Side-chain swaps in a minibinder against a coiled coil domain-containing protein

The target was a coiled coil domain-containing protein from Desulfovibrionaceae.

Target sequence: MPEREQFGVRMDEKLKKFREKIDKTKSKAEARGQDFFSKYESELGKLESKYDLARYKLSLLRKGGQSAWEELKEGVDNAFHDLKDAIGKAKEKF

Starting binder sequence: MQERVIENLRKLAEVAGVDTREVREALRRAEEGIRATDDPRQVEREADKFIAMLAAQARLTGKDPSPDQLEQLEGHHLEIVQLAVEAKRQ

Computed backbone of the complex, before any changes:
Amino acid sequence: MPEREQFGVRMDEKLKKFREKIDKTKSKAEARGQDFFSKYESELGKLESKYDLARYKLSLLRKGGQSAWEELKEGVDNAFHDLKDAIGKAKEKF
Amino acid sequence: MQERVIENLRKLAEVAGVDTREVREALRRAEEGIRATDDPRQVEREADKFIAMLAAQARLTGKDPSPDQLEQLEGHHLEIVQLAVEAKRQ
């Protein structure tokens, strides 16, 4: 099985888990009450934007040519790392 | 390379239709950072900072791209990546 197709599948699985973690983090914030949720709404929005960027980068990798693979893969890795880090930080606050 | 990347960042902002003060400031910072370096990796890093800000502003203002806009955005973004690949090959 080509390594590039396996990478795409693994990243899709990671996106699904990130989606679940973001949703859980938002639910925890809501459960603490409206004042708490309003205070951190901007940071939760940043999580959504980073998730969208990560998903966009992965779609870009699939549309890019073979000559750009390594560069596009690095972009995906960076976006996924950034998203994972942001989720971890949000979990510490909530 | 730098001017071509900058031109494509401007096109990304236009196609996205997100014309906020935050996006304009982010674009100016990206242009300055790109012009300050000859390193293709740093050029891409500056471009990615702007693209991340553009995505954040699009979400905050409720602007989702149409399928045609998304295809144009992807096209301009792929050109930026290709320019960086070519620069590293030299």

All structures and effects on binding described here were predicted by computer, and none was measured in a laboratory.

1. R41M/A55F, both in binder helix 3, gave a much higher predicted affinity than the start. Binder Ala55 had made no lasting contact, whereas Phe55 lay against target Asp52, Leu53 and Tyr56. Binder Met41 gave up the arginine's salt bridge to target Glu74. Burying nonpolar surface under the new ring was a plausible source of the gain, though the swaps were not tested apart. Both were carried forward in the running best.

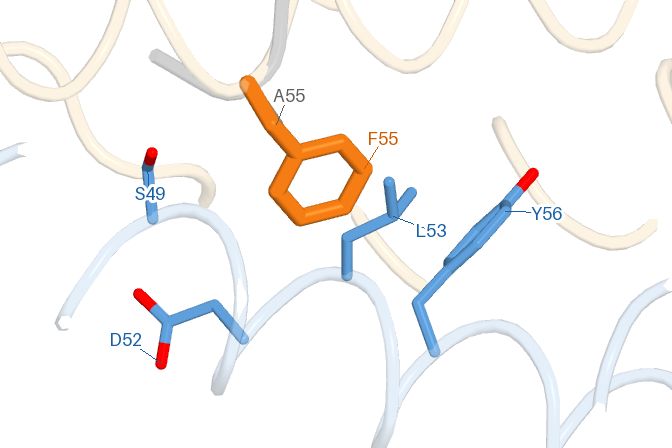
A55F is shown beside target Ser49, Asp52, Leu53 and Tyr56, with the old side chain gray, the new one orange and target residues blue. Only one of the repeated predictions is pictured each time, with dashes for its possible hydrogen bonds; only those that persist from model to model count as bonds in the text.

2. A56L ranked higher and was kept. In binder helix 3, Ala56 had only grazed target Ser49, while the longer leucine settled against both Ser49 and Lys46. Even a charged residue such as lysine offers a hydrocarbon stem, which probably suited the leucine.

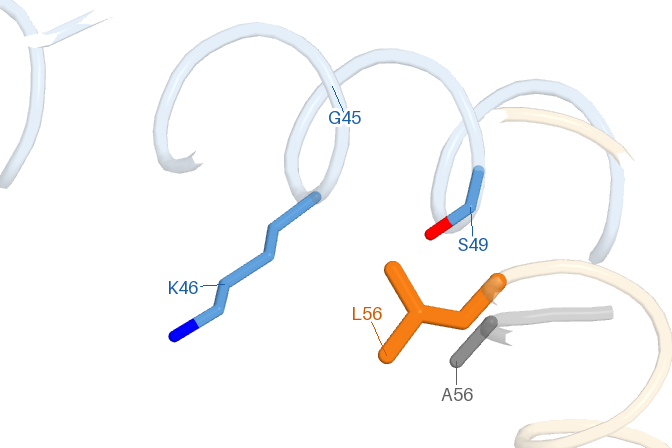
A56L is shown with target Gly45, Lys46 and Ser49.

3. A52W/E74T was strongly disfavored by the calculation and was dropped. Binder Trp52 made fuller contact with target Leu53 than alanine had. In binder helix 4, Glu74 had stretched across target Tyr56, Leu60 and Lys63, with a hydrogen bond to Ser59 and a salt bridge to Lys63. The shorter threonine reached only Leu60, a likely cost, although the bulky tryptophan may also have contributed.

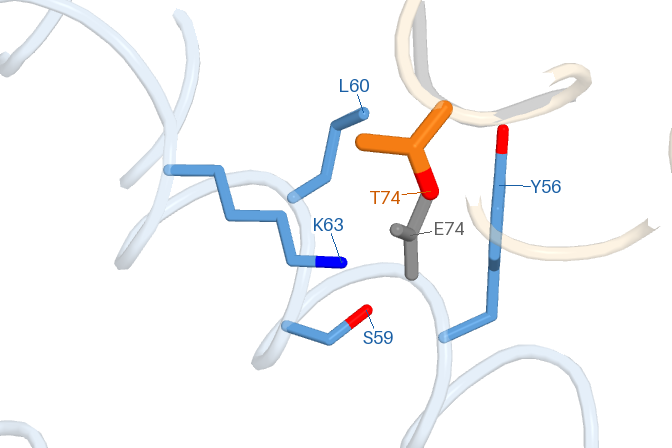
E74T is shown with target Tyr56, Ser59, Leu60 and Lys63.

4. H77N ranked far lower than the running best. Like the histidine it replaced in helix 4, binder Asn77 hydrogen-bonded to target Tyr56 and rested against Tyr56 and Leu60. These contacts did not explain the drop; perhaps the ring filled the space better than a small amide.

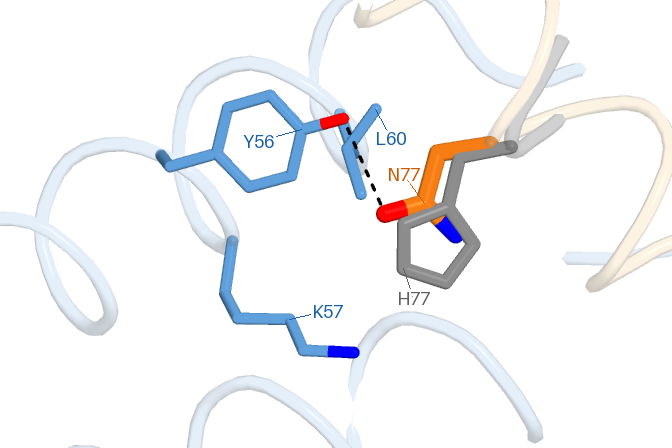
H77N is shown with target Tyr56, Lys57 and Leu60.

5. With A52P/D64L, predicted affinity rose, and this candidate became the running best. Binder Pro52 fitted against target Leu53, which alanine had scarcely reached. In a binder loop, Leu64 only brushed target Asp52 but removed an aspartate that had sat near that like charge. Better packing, less repulsion or both may have outweighed the loss of a salt bridge between binder Lys88 and target Glu71.

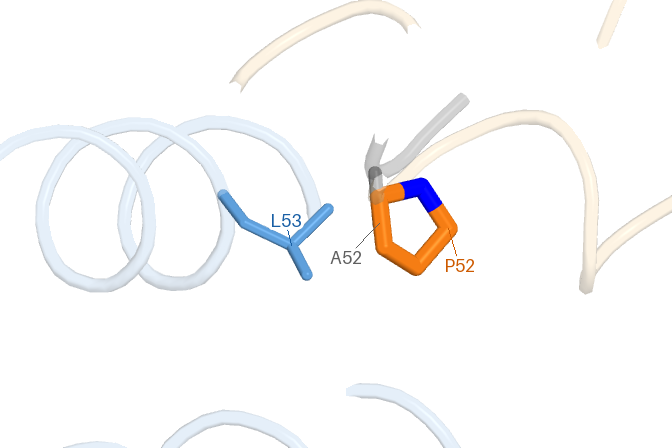
A52P is shown with target Leu53.

6. L56D/L64H was expected to be a weaker binder and was set aside. Binder Asp56 merely skimmed target Lys46 and Ser49, where leucine had sat closely, and binder His64 made no consistent contact. The aspartate formed no salt bridge with the lysine, a reminder that nearby opposite charges need not pair.

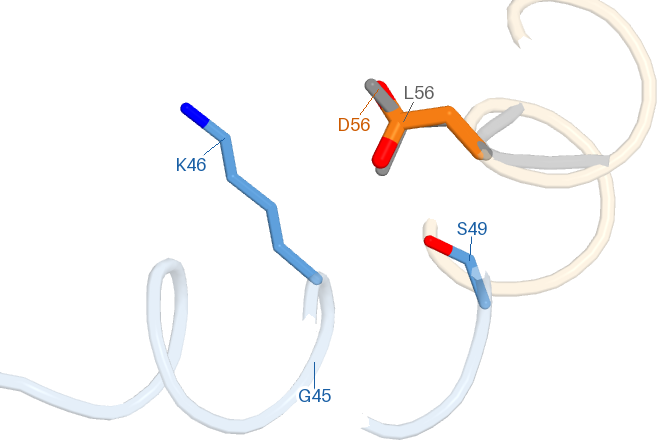
L56D is shown with target Gly45, Lys46 and Ser49.

7. L12M/P52V lowered predicted affinity sharply. Binder position 12, in helix 1, had only slight contact with target Tyr56 before and after. Binder Val52 still met target Leu53, but binder Leu56 lost its hold on target Lys46 and Ser49. Replacing proline may have altered how helix 3 lay on the target.

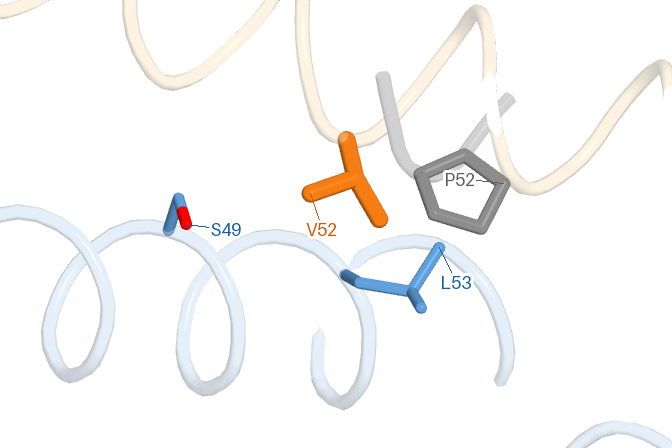
P52V is shown with target Ser49 and Leu53.

8. R59Q/L78F ranked about level with the running best and was not adopted. Binder Gln59 lost the arginine's salt bridge to target Asp52 but stayed against Gly45 and Glu48 and added Ser49. Binder Phe78 kept target Gly64 and Leu72 while losing Leu60 and Lys63. Either both swaps were tolerated or their effects cancelled.

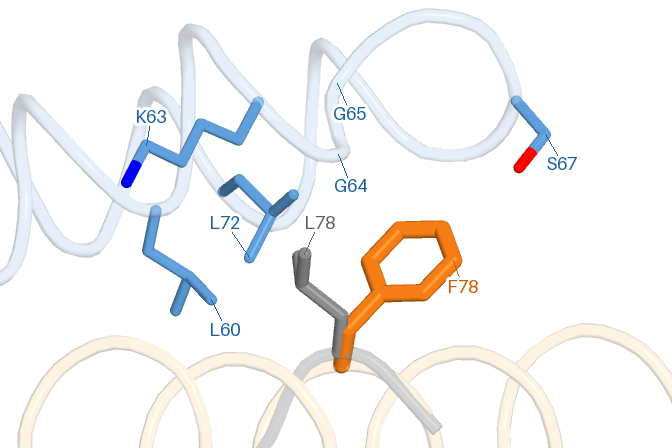
L78F is shown with target Leu60, Lys63, Gly64 and Leu72.

9. E74Q/V81I left predicted affinity essentially unchanged, so the running best stood. Binder Gln74 preserved the glutamate's packing and its hydrogen bond to target Ser59, without the salt bridge to target Lys63. This suggested that length and hydrogen bonding mattered more than charge. Binder Ile81 traded the valine's firm contact with target Leu72 for light touches on Leu60, Ala68, Glu71 and Leu72.

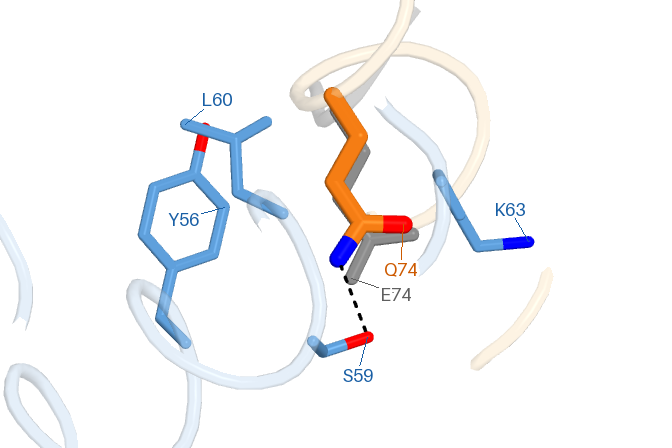
E74Q is shown with target Tyr56, Ser59, Leu60 and Lys63.

10. F55Y/V85W was disfavored by the calculation. Binder Tyr55 retained target Asp52 and Tyr56 and added Leu53. In helix 4, binder Val85 had nestled against target Ser67 and Ala68, whereas tryptophan only grazed Ser67. The large ring may have fitted poorly, though a cost from the tyrosine's hydroxyl could not be excluded.

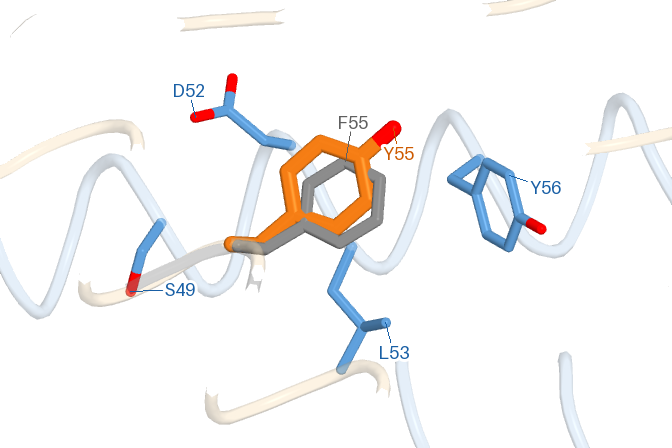
F55Y is shown with target Ser49, Asp52, Leu53 and Tyr56.

11. R59K/E74D ranked far lower. Binder Arg59 and Glu74 had formed salt bridges with target Asp52 and Lys63, respectively, and each swap kept the charge while shortening the side chain. The prediction could not place this binder reliably, so there were no new contacts to interpret.

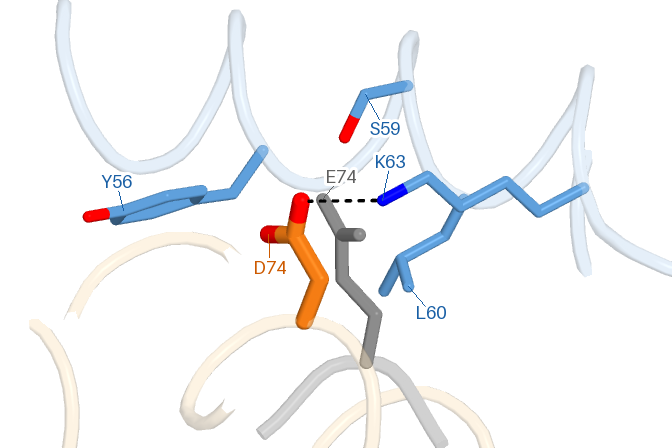
E74D is shown with target Tyr56, Ser59, Leu60 and Lys63.

12. For F55D/H77R, predicted affinity was much lower. Binder Phe55 and His77 had both leaned on target Tyr56, and with charged replacements the binder docked differently. Binder Asp55 now paired with target Lys57 and touched Leu72, while binder Arg77 lay near the like charge of target Arg4. Disrupting the packing around Tyr56 probably undid the original arrangement.

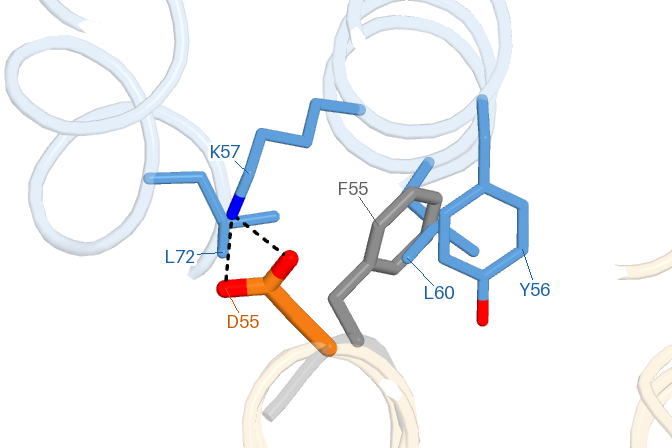
F55D is shown with target Tyr56, Lys57, Leu60 and Leu72, with the old binder overlaid on the new pose.

13. F55V was neither favored nor disfavored by the calculation, and phenylalanine stayed. Binder Val55 lost target Tyr56, kept Asp52 and picked up Ser49 and Leu53. This single swap suggested that a smaller nonpolar side chain could serve as well as an aromatic ring.

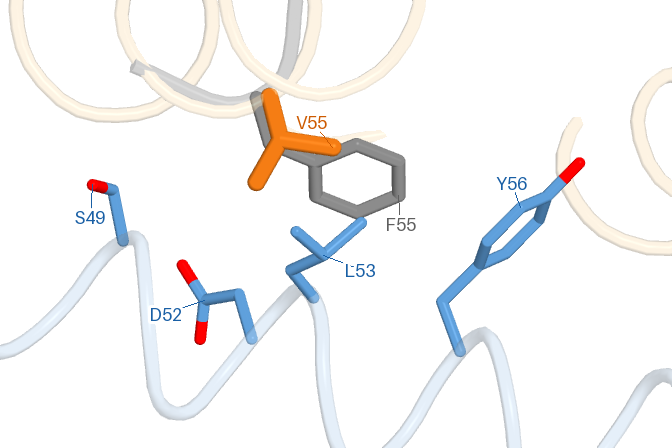
F55V is shown with target Ser49, Asp52, Leu53 and Tyr56.

14. L56A/E74D was expected to bind far more weakly. Returning binder position 56 to alanine surrendered the packing on target Lys46 and Ser49 gained in candidate 2. Binder Asp74 kept target Leu60 and the salt bridge to Lys63 but, being one carbon shorter, missed Tyr56 and Ser59. Both losses plausibly contributed.

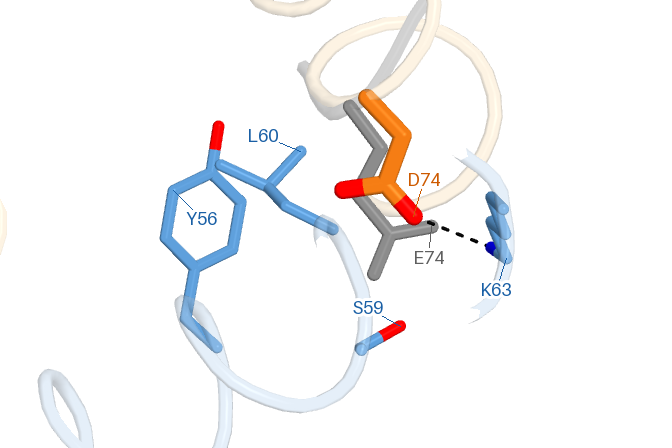
E74D is shown with target Tyr56, Ser59, Leu60 and Lys63.

15. F55Q/L56F ranked below the running best. Binder Gln55 met target Leu53 in place of Asp52 and Tyr56, and binder Phe56 made only glancing contact with target Lys46 and Ser49. The polar amide may have suited its patch less well, and the rigid ring seemed a poorer fit than leucine despite its greater size.

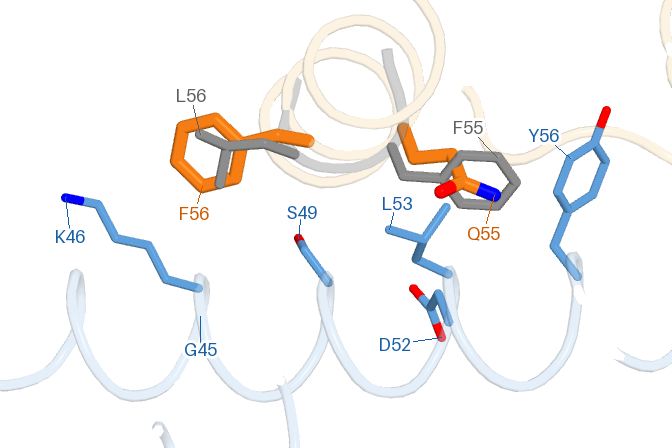
F55Q/L56F is shown with target Gly45, Lys46, Ser49, Asp52, Leu53 and Tyr56.

16. F55Y/R59K brought a large fall in predicted affinity. Binder Tyr55 kept target Asp52 but lost Tyr56. Binder Lys59 preserved the salt bridge to target Asp52 but no longer lay along Gly45 and Glu48, and binder Leu56 parted from target Lys46. Together with candidate 8, this hinted that packing at binder position 59 counted for more than charge.

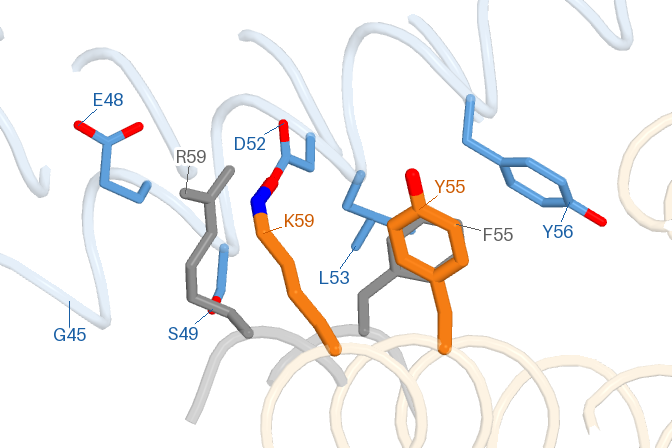
F55Y/R59K is shown with target Gly45, Glu48, Ser49, Asp52, Leu53 and Tyr56.

17. P52V/V85H was heavily disfavored by the calculation. Binder His85 contacted target Glu71 instead of Ser67 and Ala68. Binder Val52 retained target Leu53, but binder Leu56 again came away from target Lys46 and Ser49. This repeat of candidate 7 pointed to an indirect effect of valine, although neither candidate isolated it.

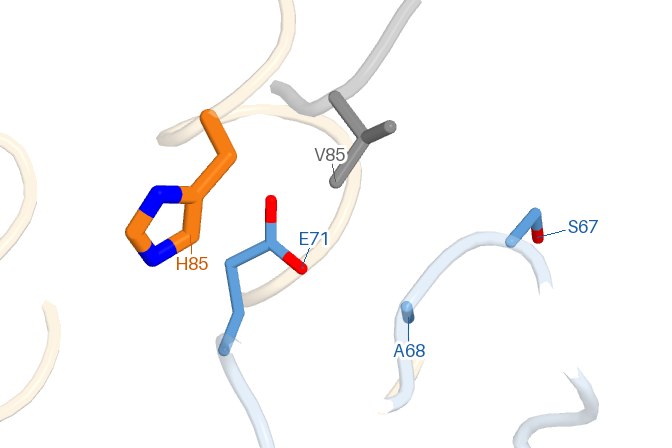
V85H is shown with target Ser67, Ala68 and Glu71.

18. P52M/E74V had a lower predicted affinity. Binder Met52 rested on target Leu53 as proline had. Binder Val74 still touched target Tyr56, Leu60 and Lys63 but could form neither the hydrogen bond to Ser59 nor the salt bridge, and binder Leu70 lost target Tyr56. Nonpolar contact alone may have been insufficient at binder position 74.

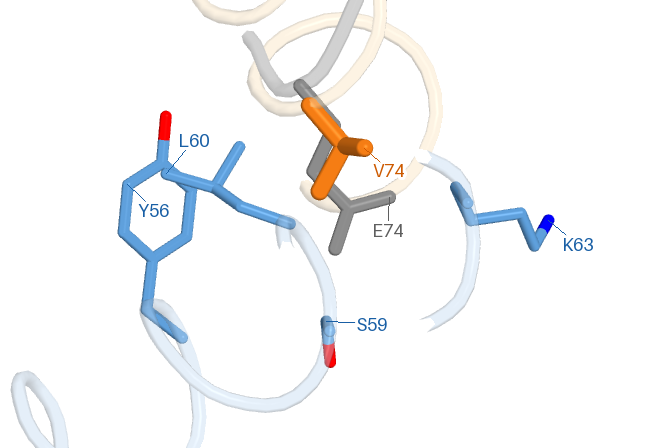
E74V is shown with target Tyr56, Ser59, Leu60 and Lys63.

The overall best was candidate 5, which carried R41M/A52P/A55F/A56L/D64L. It ranked far higher than the start, and its interface was predicted with confidence.

Final binder sequence: MQERVIENLRKLAEVAGVDTREVREALRRAEEGIRATDDPMQVEREADKFIPMLFLQARLTGKLPSPDQLEQLEGHHLEIVQLAVEAKRQ

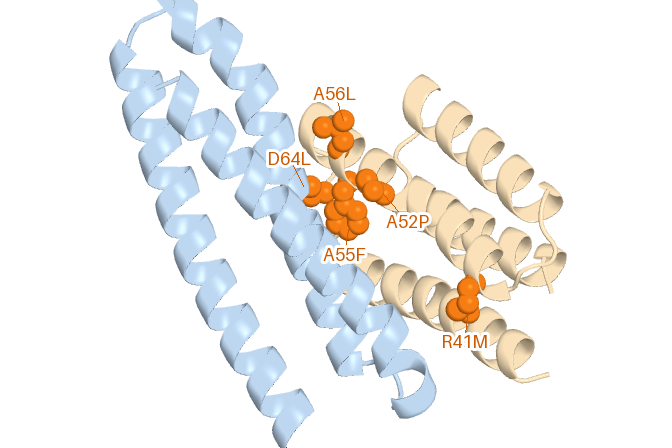
The whole final complex is shown with the target pale blue, the binder pale orange and side chains that differ from the start as orange spheres.

The predictions favored a binder whose helices 3 and 4 covered target Leu53, Tyr56, Leu60 and Leu72. On binder helix 3, they favored nonpolar Phe or Val at 55 and Leu at 56, the latter against target Lys46 and Ser49. Paired swaps gave less certain support to Pro at binder position 52, Arg or Gln at 59 to reach target Gly45 and Glu48, and an uncharged loop residue at 64 near target Asp52.

On binder helix 4, the predictions favored His77 against target Tyr56 and Leu60, and Glu or Gln at 74, long enough to pack while hydrogen-bonding to target Ser59. Nonpolar binder residues at 78, 81 and 85 completed the surface, with some apparent latitude at 78 and 81.

The clearest swap to avoid was H77N, which was strongly disfavored on its own. Also disfavored, though only within pairs, were binder Trp, Val or Met at 52, polar groups at 55, Asp or Phe at 56, Lys at 59, shorter side chains at 74, Arg at 77 and rings at 85. Overall, preserving a side chain's reach and fit appeared to matter more to predicted affinity than preserving its charge.